# Reading a minibinder's interface with a bacterial thioesterase-like protein

The target, a bacterial protein with a putative thioesterase domain: MKGQSLNEQAVQQYLYDHIPLSRAMQVEVSSVQPDEVILSAPLAPNINHQKTVFGGSASAVAILAAWSLLHVRLDAAGIKSQLVIQSNTMQYELPISGTFTARATIAEPAAWQRFVRTFERRGRARISVTSVLEYEGRQAGCLQGEFVALAPVAN

The starting minibinder, 63 residues long: SDISMERLMKQFKKYLDEIRKNPELFEKYARFFLSLVPEEKYEEYYKKLKEAYEKFLEEKKKQ

Structure prediction before any mutation:
């Protein structure tokens, strides 16, 4: 029954199966909610020489959270698409030295409706997603990702 | 155009067996599907999702 569940374990398995780096980073899906996805990741596989989280891993987990939010919403809506990140801005605000989270949200509810309407009419659409990194109850970073949904390419 | 009730119902029905096995998932999944449509349609669509689930349960009793 893979790919037909909105629960956290099923989404986590989907990431591992289709994005092997997510398994290497030991990403876990902590929460799947209508307007929010939270991922977590531990320090050890993501450590740098300073014993903090490697910035590349931090941004990757933030991107995965944002991607996952859009993926689960598109899948639930029955919208077939190629979903890719086009650009992002990442702010690294505090060092992370343990398990951290990335919380992805769409700031404006109307943005989702416009995104769907545009994709249905034009075969491609853009949407912005915010992903906030937290460590020990404080914001450690913030990513703003610009994603594009494209009409699927036949295999 | 907005996601129609017909389209949303087709997708929701794919989850009914999972919800039957764990009934508390109905509210979580209903909220998820309703979040995909404009707020003015929430009451109407929620009622239809609930009716579809109740009909599904009825049909499963006959099997």

The site centres on a helical stretch of the target carrying V72, R73, A76 and A77, followed by loop residue G78. On one side lie the target's N-terminal loop, E8, and the segment V32, Q33 and P34. On the other is a helix bearing W112, Q113, V116, R117 and E120.

The starting binder lays F32, F33, S35 and L36 of its second helix across the centre, while its first helix contributes Q11 and Y15. Binder residues D2, R7 and K28 form salt bridges with the target's R117, E120 and E8, respectively.

Each candidate makes one edit to the baseline, the best design so far, and is compared with it. All structures and binding effects here are computed, not measured, and may be mistaken.

## 1. S35H

Does the S35H candidate represent an improvement in binding to the target? No; predicted binding is about the same, and the baseline stays.

In the binder's second helix, S35 hydrogen-bonds to the target's R73 through both backbone and side chain. Histidine gives up the backbone bond, still hydrogen-bonds to R73, and rests against the target's P34. Elsewhere, binder K14 and Y15 reach target G3, and binder K28 bonds to the backbone of target V32. A larger polar residue seems acceptable here when the link to R73 survives.

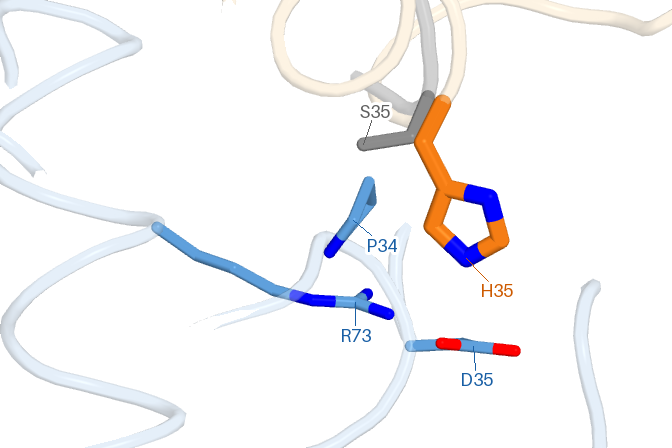
S35H beside target P34, D35 and R73, with the old side chain in gray, the new one in orange and the target's residues in blue. Dashes in these pictures mark polar contacts in a single prediction; the description keeps to bonds found in a majority of the models.

## 2. Q11I

Would Q11I hurt the binder's grip on the target? Yes, it is predicted to weaken binding severely, and it is dropped.

Q11, in the binder's first helix, lies against the target's A76 and G78. With isoleucine, the complex cannot be modelled reliably. Such small target residues leave backbone exposed, which may suit a long, flexible amide better than a branched hydrocarbon.

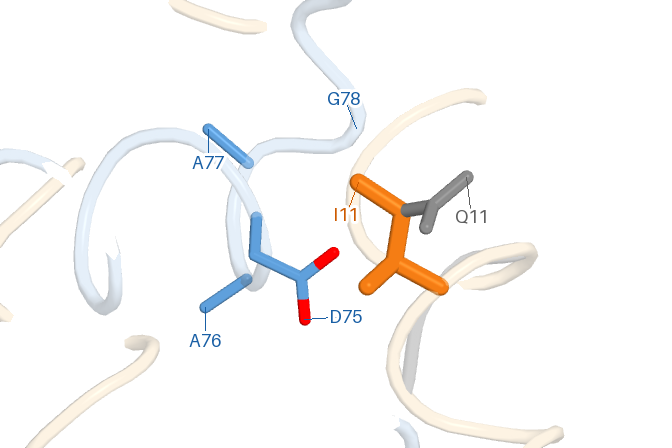
Q11I laid onto the baseline's pose, near target D75, A76, A77 and G78.

## 3. V37I

Does V37I weaken binding? No, it is predicted to strengthen it, and this candidate becomes the baseline.

Position 37 sits in the loop after the binder's second helix, where valine and isoleucine alike only graze the target's Q113. The new contact appears nearby, as binder S35 settles against target P34. The extra carbon may improve the binder's own packing and so help position the end of the helix.

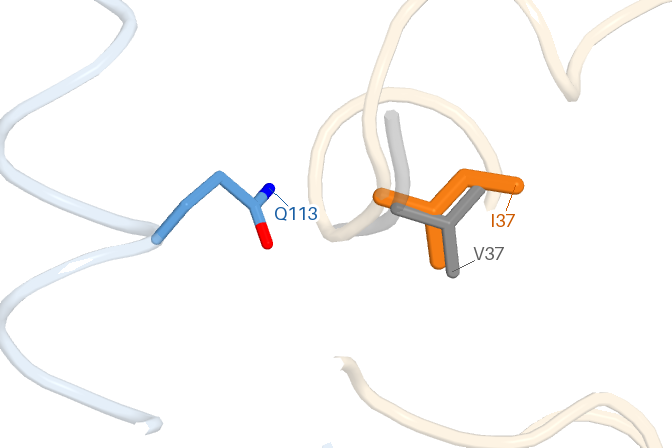
V37I near target Q113.

## 4. P38F

Does P38F improve binding to the target? No, the prediction is a large regression, so proline stays.

In the same binder loop, P38 rests against the target's Q113. Phenylalanine leaves the binder without a dependable placement. Proline restricts the backbone and takes little room, so the edit may loosen the loop, crowd the target, or both.

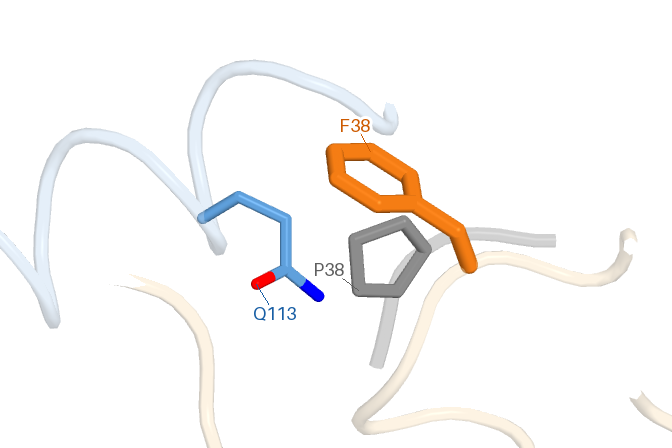
P38F near target Q113.

## 5. E18Y

Would E18Y hurt the binder's grip? Yes, binding is expected to weaken, and the edit is set aside.

E18, in the binder's first helix, only brushes the target's G3 and Q4. With tyrosine the binder shifts, and the ring makes only glancing contact with target E8 and V32. Binder K14 picks up target G3, and Y15 packs against target S5 and A76. However, binder Y15 and Y29 both leave target L6, and K28 loses its salt bridge to target E8. The bulky ring appears to displace useful contacts while making little of its own.

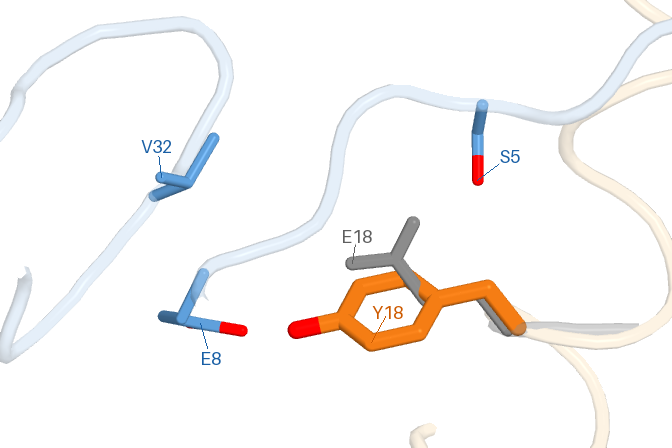
E18Y with the old binder laid onto the new pose, near target S5, E8 and V32.

## 6. K28E

Does K28E weaken binding? Yes, the prediction says it does, and the baseline keeps its lysine.

From the binder's second helix, K28 forms a salt bridge with the target's E8. Glutamate would put two negative charges together. The binder moves, E28 ends up against target Q113 on the other side of the site, and binder S35 loses contact with target P34. The charge pair probably helps set the binder's orientation.

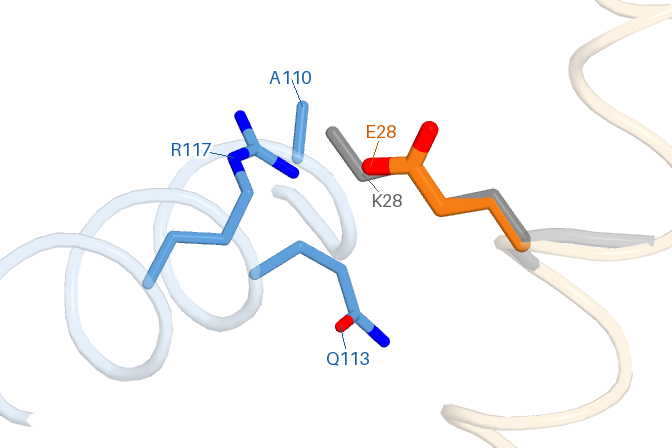
K28E with the old binder laid onto the new pose, near target A110, Q113 and R117.

## 7. Y15H

Does Y15H represent an improvement in binding? Yes, an improvement is predicted, and it joins V37I in the baseline.

In the binder's first helix, Y15 hydrogen-bonds to the target's S5 and packs against its L6. The smaller histidine lies against target G3 instead, and its neighbours take over the old partners: binder E18 bonds to S5, and binder K28 packs against L6. Binder I3 also gains contact with target A77. A compact polar ring may let the target's N-terminal loop nestle more comfortably, so giving up a residue's contacts need not cost the interface as a whole.

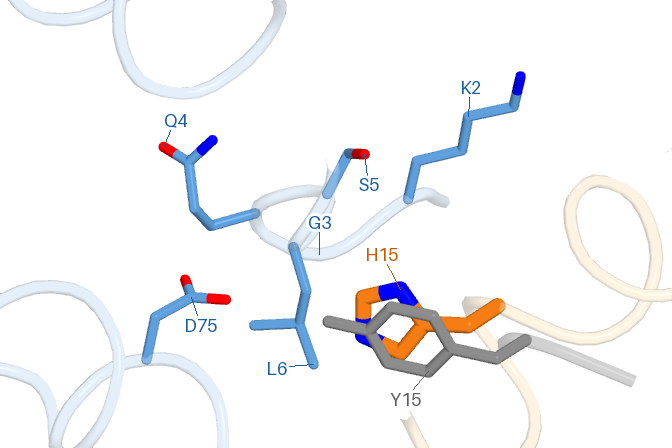
Y15H beside target K2, G3, Q4, S5, L6 and D75.

## 8. E43P

Would E43P hurt the binder's hold on the target? Yes, modelled binding weakens, and the edit is not kept.

Position 43 is in the binder's third helix, and neither residue makes lasting contact with the target. Binder R31 even gains a hydrogen bond to target Q33, so the contacts do not explain the loss. Proline cannot donate a backbone hydrogen bond and may disturb the helix.

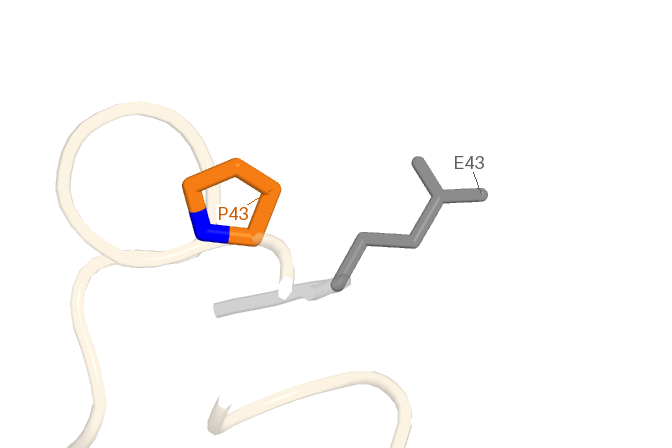
E43P with the old binder laid onto the new pose and no target residue close enough to draw.

## 9. I37A

Does I37A weaken binding? Yes, the predicted loss is large, and isoleucine stays.

Although the binder's I37 hardly reaches target Q113, trimming it to alanine leaves no trustworthy model of the complex. The predictions at this loop position now follow size: isoleucine, then valine, then alanine. That order suggests the side chain supports the binder's shape, perhaps by bracing the neighbouring L36.

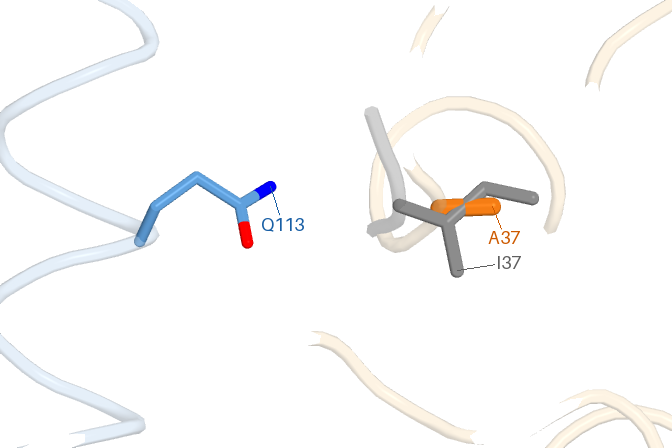
I37A laid onto the baseline's pose, near target Q113.

## 10. P38F

Does P38F improve binding now that the baseline includes Y15H? No, a large regression is predicted again, and the edit is dropped.

Binder P38 now only skims the target's Q113, yet phenylalanine still prevents a reliable placement. Since so little direct contact is at stake, loop shape or limited room is a likelier explanation than lost packing.

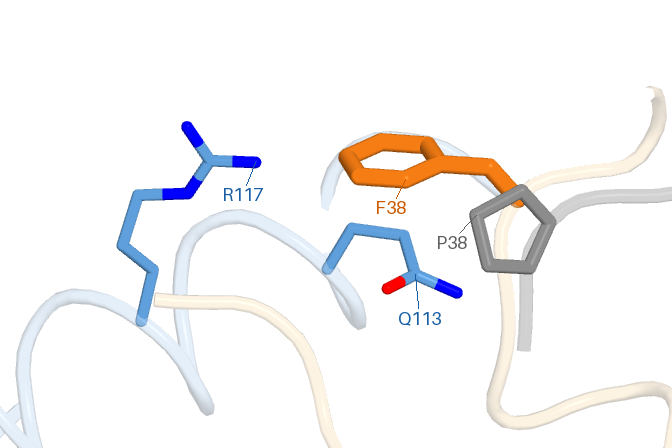
P38F near target Q113 and R117.

## 11. Q11D

Would Q11D hurt the binder's grip? Yes, predicted binding falls sharply, so glutamine stays.

The binder's Q11 still lies over target A76 and G78, and with aspartate no convincing complex emerges. Aspartate is shorter and would bring a negative charge near the target's D75 and the backbone carbonyls at the end of that helix. Polarity alone does not seem to be enough here.

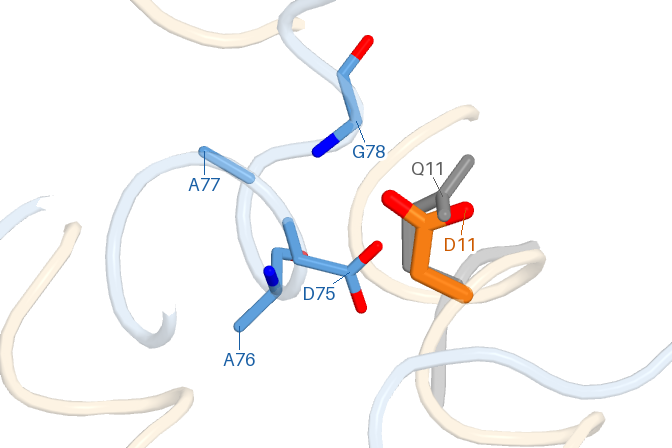
Q11D laid onto the baseline's pose, near target D75, A76, A77 and G78.

## 12. S35T

Does S35T weaken binding? Yes, by a wide margin in the prediction, and serine is retained.

Binder S35 packs against target P34 and hydrogen-bonds to R73. Threonine still touches R73, but its hydrogen bonds go to the target's W112 and Q113. Binder K28 and F32 gain contact with target V32, and binder L36 exchanges target R73 for V116. Meanwhile, binder I3 leaves target A77 and Q11 leaves target A76.

Size alone is an unlikely cause, since the larger histidine was tolerated in an earlier baseline. Threonine branches right next to the backbone, which may be what disrupts the bonding to R73 that serine and histidine both allow.

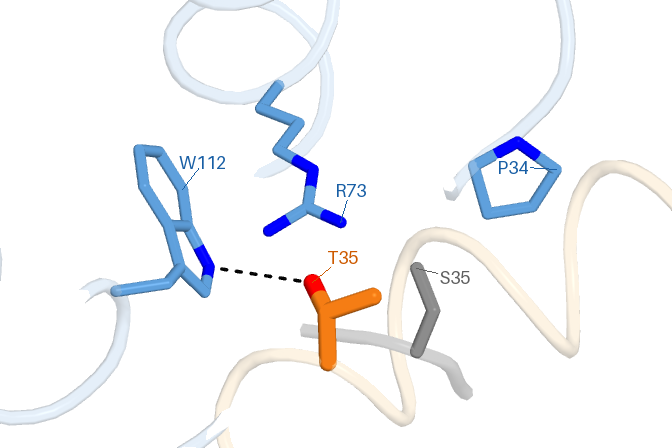
S35T beside target P34, R73 and W112.

## 13. S1W

Does S1W represent an improvement in binding? No, a regression is predicted, and the baseline stands.

At the binder's N-terminal tip, S1 scarcely meets the target's R117. Tryptophan packs against target V116, and binder R31 gains a hydrogen bond to target Q33. At the centre, however, binder S35 loses its hydrogen bonds to target R73, and binder L36 stops packing against that arginine. Hydrophobic contact at the rim appears to be a poor trade for these central interactions.

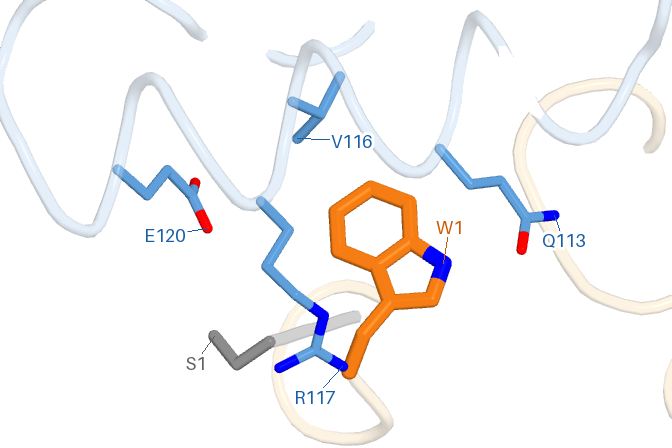
S1W near target Q113, V116, R117 and E120.

## 14. Q11N

Would Q11N hurt the binder's grip? Yes, weaker binding is expected, and the edit is left behind.

Asparagine keeps the amide of binder Q11 on a chain one carbon shorter. It hydrogen-bonds to the backbone of target A77 but gives up the packing against A76 and G78, while binder H15 gains contact with target Q4. The setback is milder than with isoleucine or aspartate, suggesting that a neutral amide suits this spot and that glutamine's reach matters too.

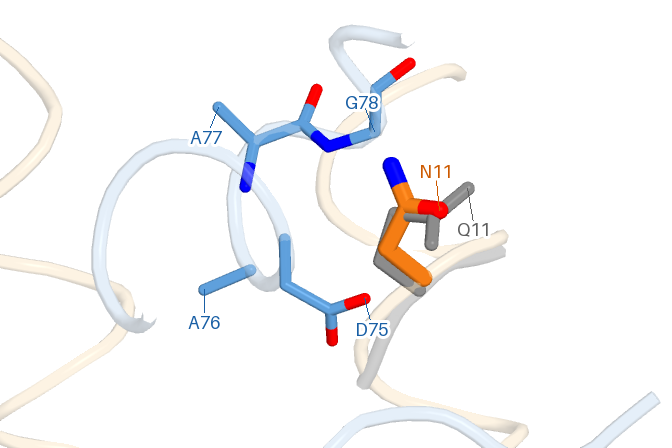
Q11N beside target D75, A76, A77 and G78.

## 15. I3L

Does I3L weaken binding? Yes, according to the prediction, so isoleucine remains.

In the binder's N-terminal loop, I3 touches both A77 and V116 of the target. Leucine has the same atoms but branches farther out, and it keeps only A77. Shape seems to count in this small hydrophobic patch. Binder R31 again bonds to target Q33, apparently without making up the loss.

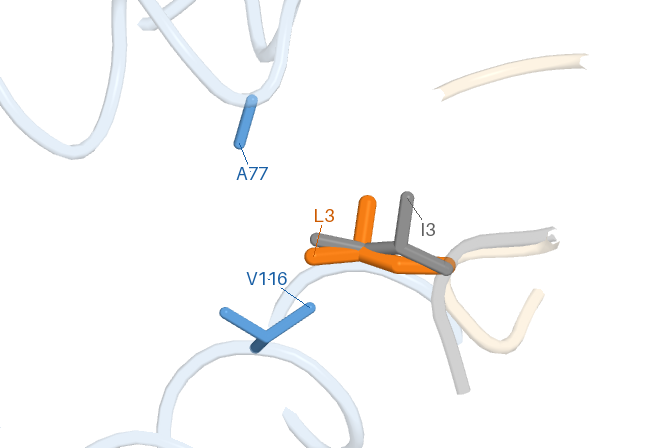
I3L beside target A77 and V116.

## 16. K14D

Does K14D improve binding to the target? No, the computed regression is large, and lysine stays.

K14, in the binder's first helix, makes only faint contact with the target's M1, K2 and G3, yet aspartate leaves the binder's position unresolved. Those contacts do little to explain the result. Aspartate favors helices less than lysine does, and its charge may repel the binder's own D17 and E18 a turn away.

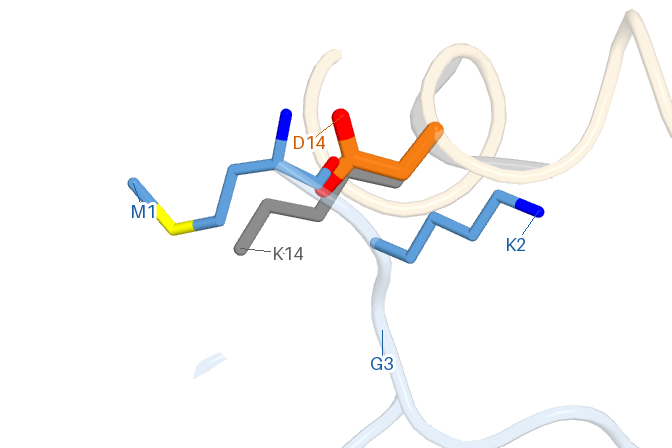
K14D laid onto the baseline's pose, near target M1, K2 and G3.

## 17. L36W

Would L36W hurt the binder's grip? Yes, predicted binding suffers badly, and the edit is discarded.

At the end of the binder's second helix, L36 nestles among the target's R73, A76, A77 and W112, with backbone hydrogen bonds to W112 and Q113. Tryptophan yields no credible docked arrangement. Its rigid double ring is probably too large for a hollow that leucine already fills.

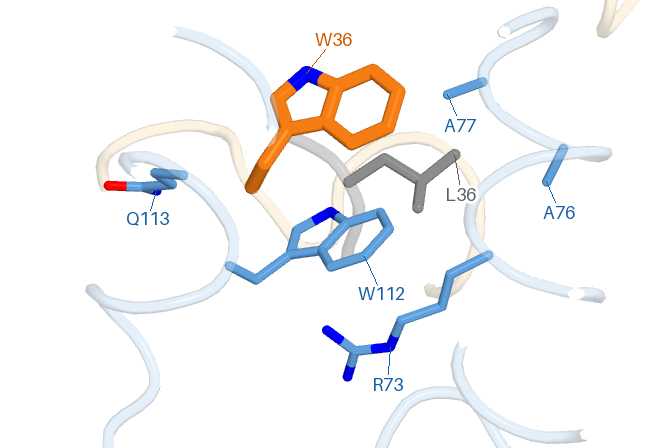
L36W among target R73, A76, A77, W112 and Q113.

## 18. M9L

Does M9L weaken binding? No, it is predicted to strengthen it, and the edit enters the baseline.

Neither methionine nor leucine at this position in the binder's first helix has a persistent target partner. The one added contact is between binder H15 and target Q4, which also appears with Q11N and so hardly explains the gain alone. Leucine is less flexible and suits helices well, so it may steady the binder itself.

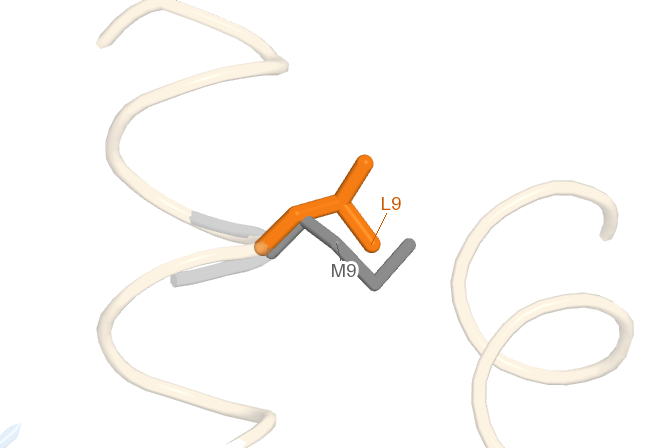
M9L, with no target residue close enough to draw.

## What this target wants from a binder

The best design carries M9L+Y15H+V37I: SDISMERLLKQFKKHLDEIRKNPELFEKYARFFLSLIPEEKYEEYYKKLKEAYEKFLEEKKKQ

Its predicted binding is far better than that of the starting design, and its interface is modelled with confidence. Of the edited positions, only 15 lies firmly against the target.

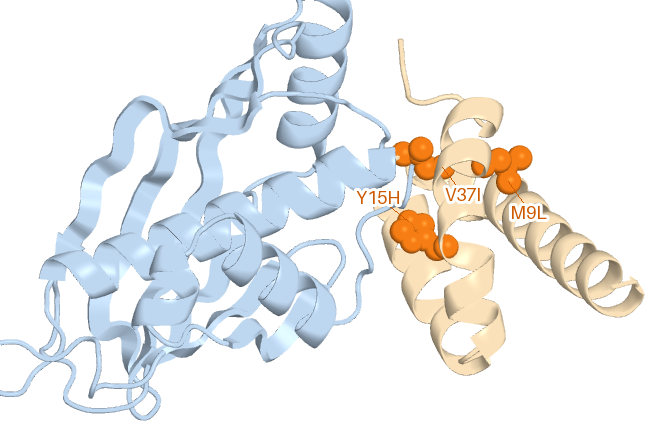
The final complex, with the target in pale blue, the binder in pale orange and the side chains that differ from the start as orange spheres.

At the centre, the predictions favor a leucine-sized hydrophobe at binder position 36, in the hollow formed by target R73, A76, A77 and W112. Beside it, position 35 needs a residue that hydrogen-bonds to target R73, as serine and histidine do. The binder's aromatic F32 spreads from target L6 across P34 to A76, and F33 also covers A76, though neither was edited.

Around this core, the predictions favor glutamine at binder position 11 over target A76 and G78, and isoleucine at position 3 by target A77. Along the target's N-terminal loop they favor binder K14 and the compact H15, with E18 bonding to target S5 and Y29 engaging target S5 and L6. Position 28 is better positive than negative, facing target E8. The unedited binder residues D2 and R7 keep their salt bridges to target R117 and E120. Behind the interface, L9, I37 and P38 are preferred, probably because they hold the binder in shape.

The predictions argue against large aromatics at binder positions 1, 18, 36 and 38, threonine at 35, a small residue at 37, and proline at 43. They also disfavor acidic residues at 11, 14 and 28, and a shortened or hydrophobic side chain at 11. Overall, they favor modest changes that preserve the fit around the target's R73 and A76 over added bulk that reaches for new contacts.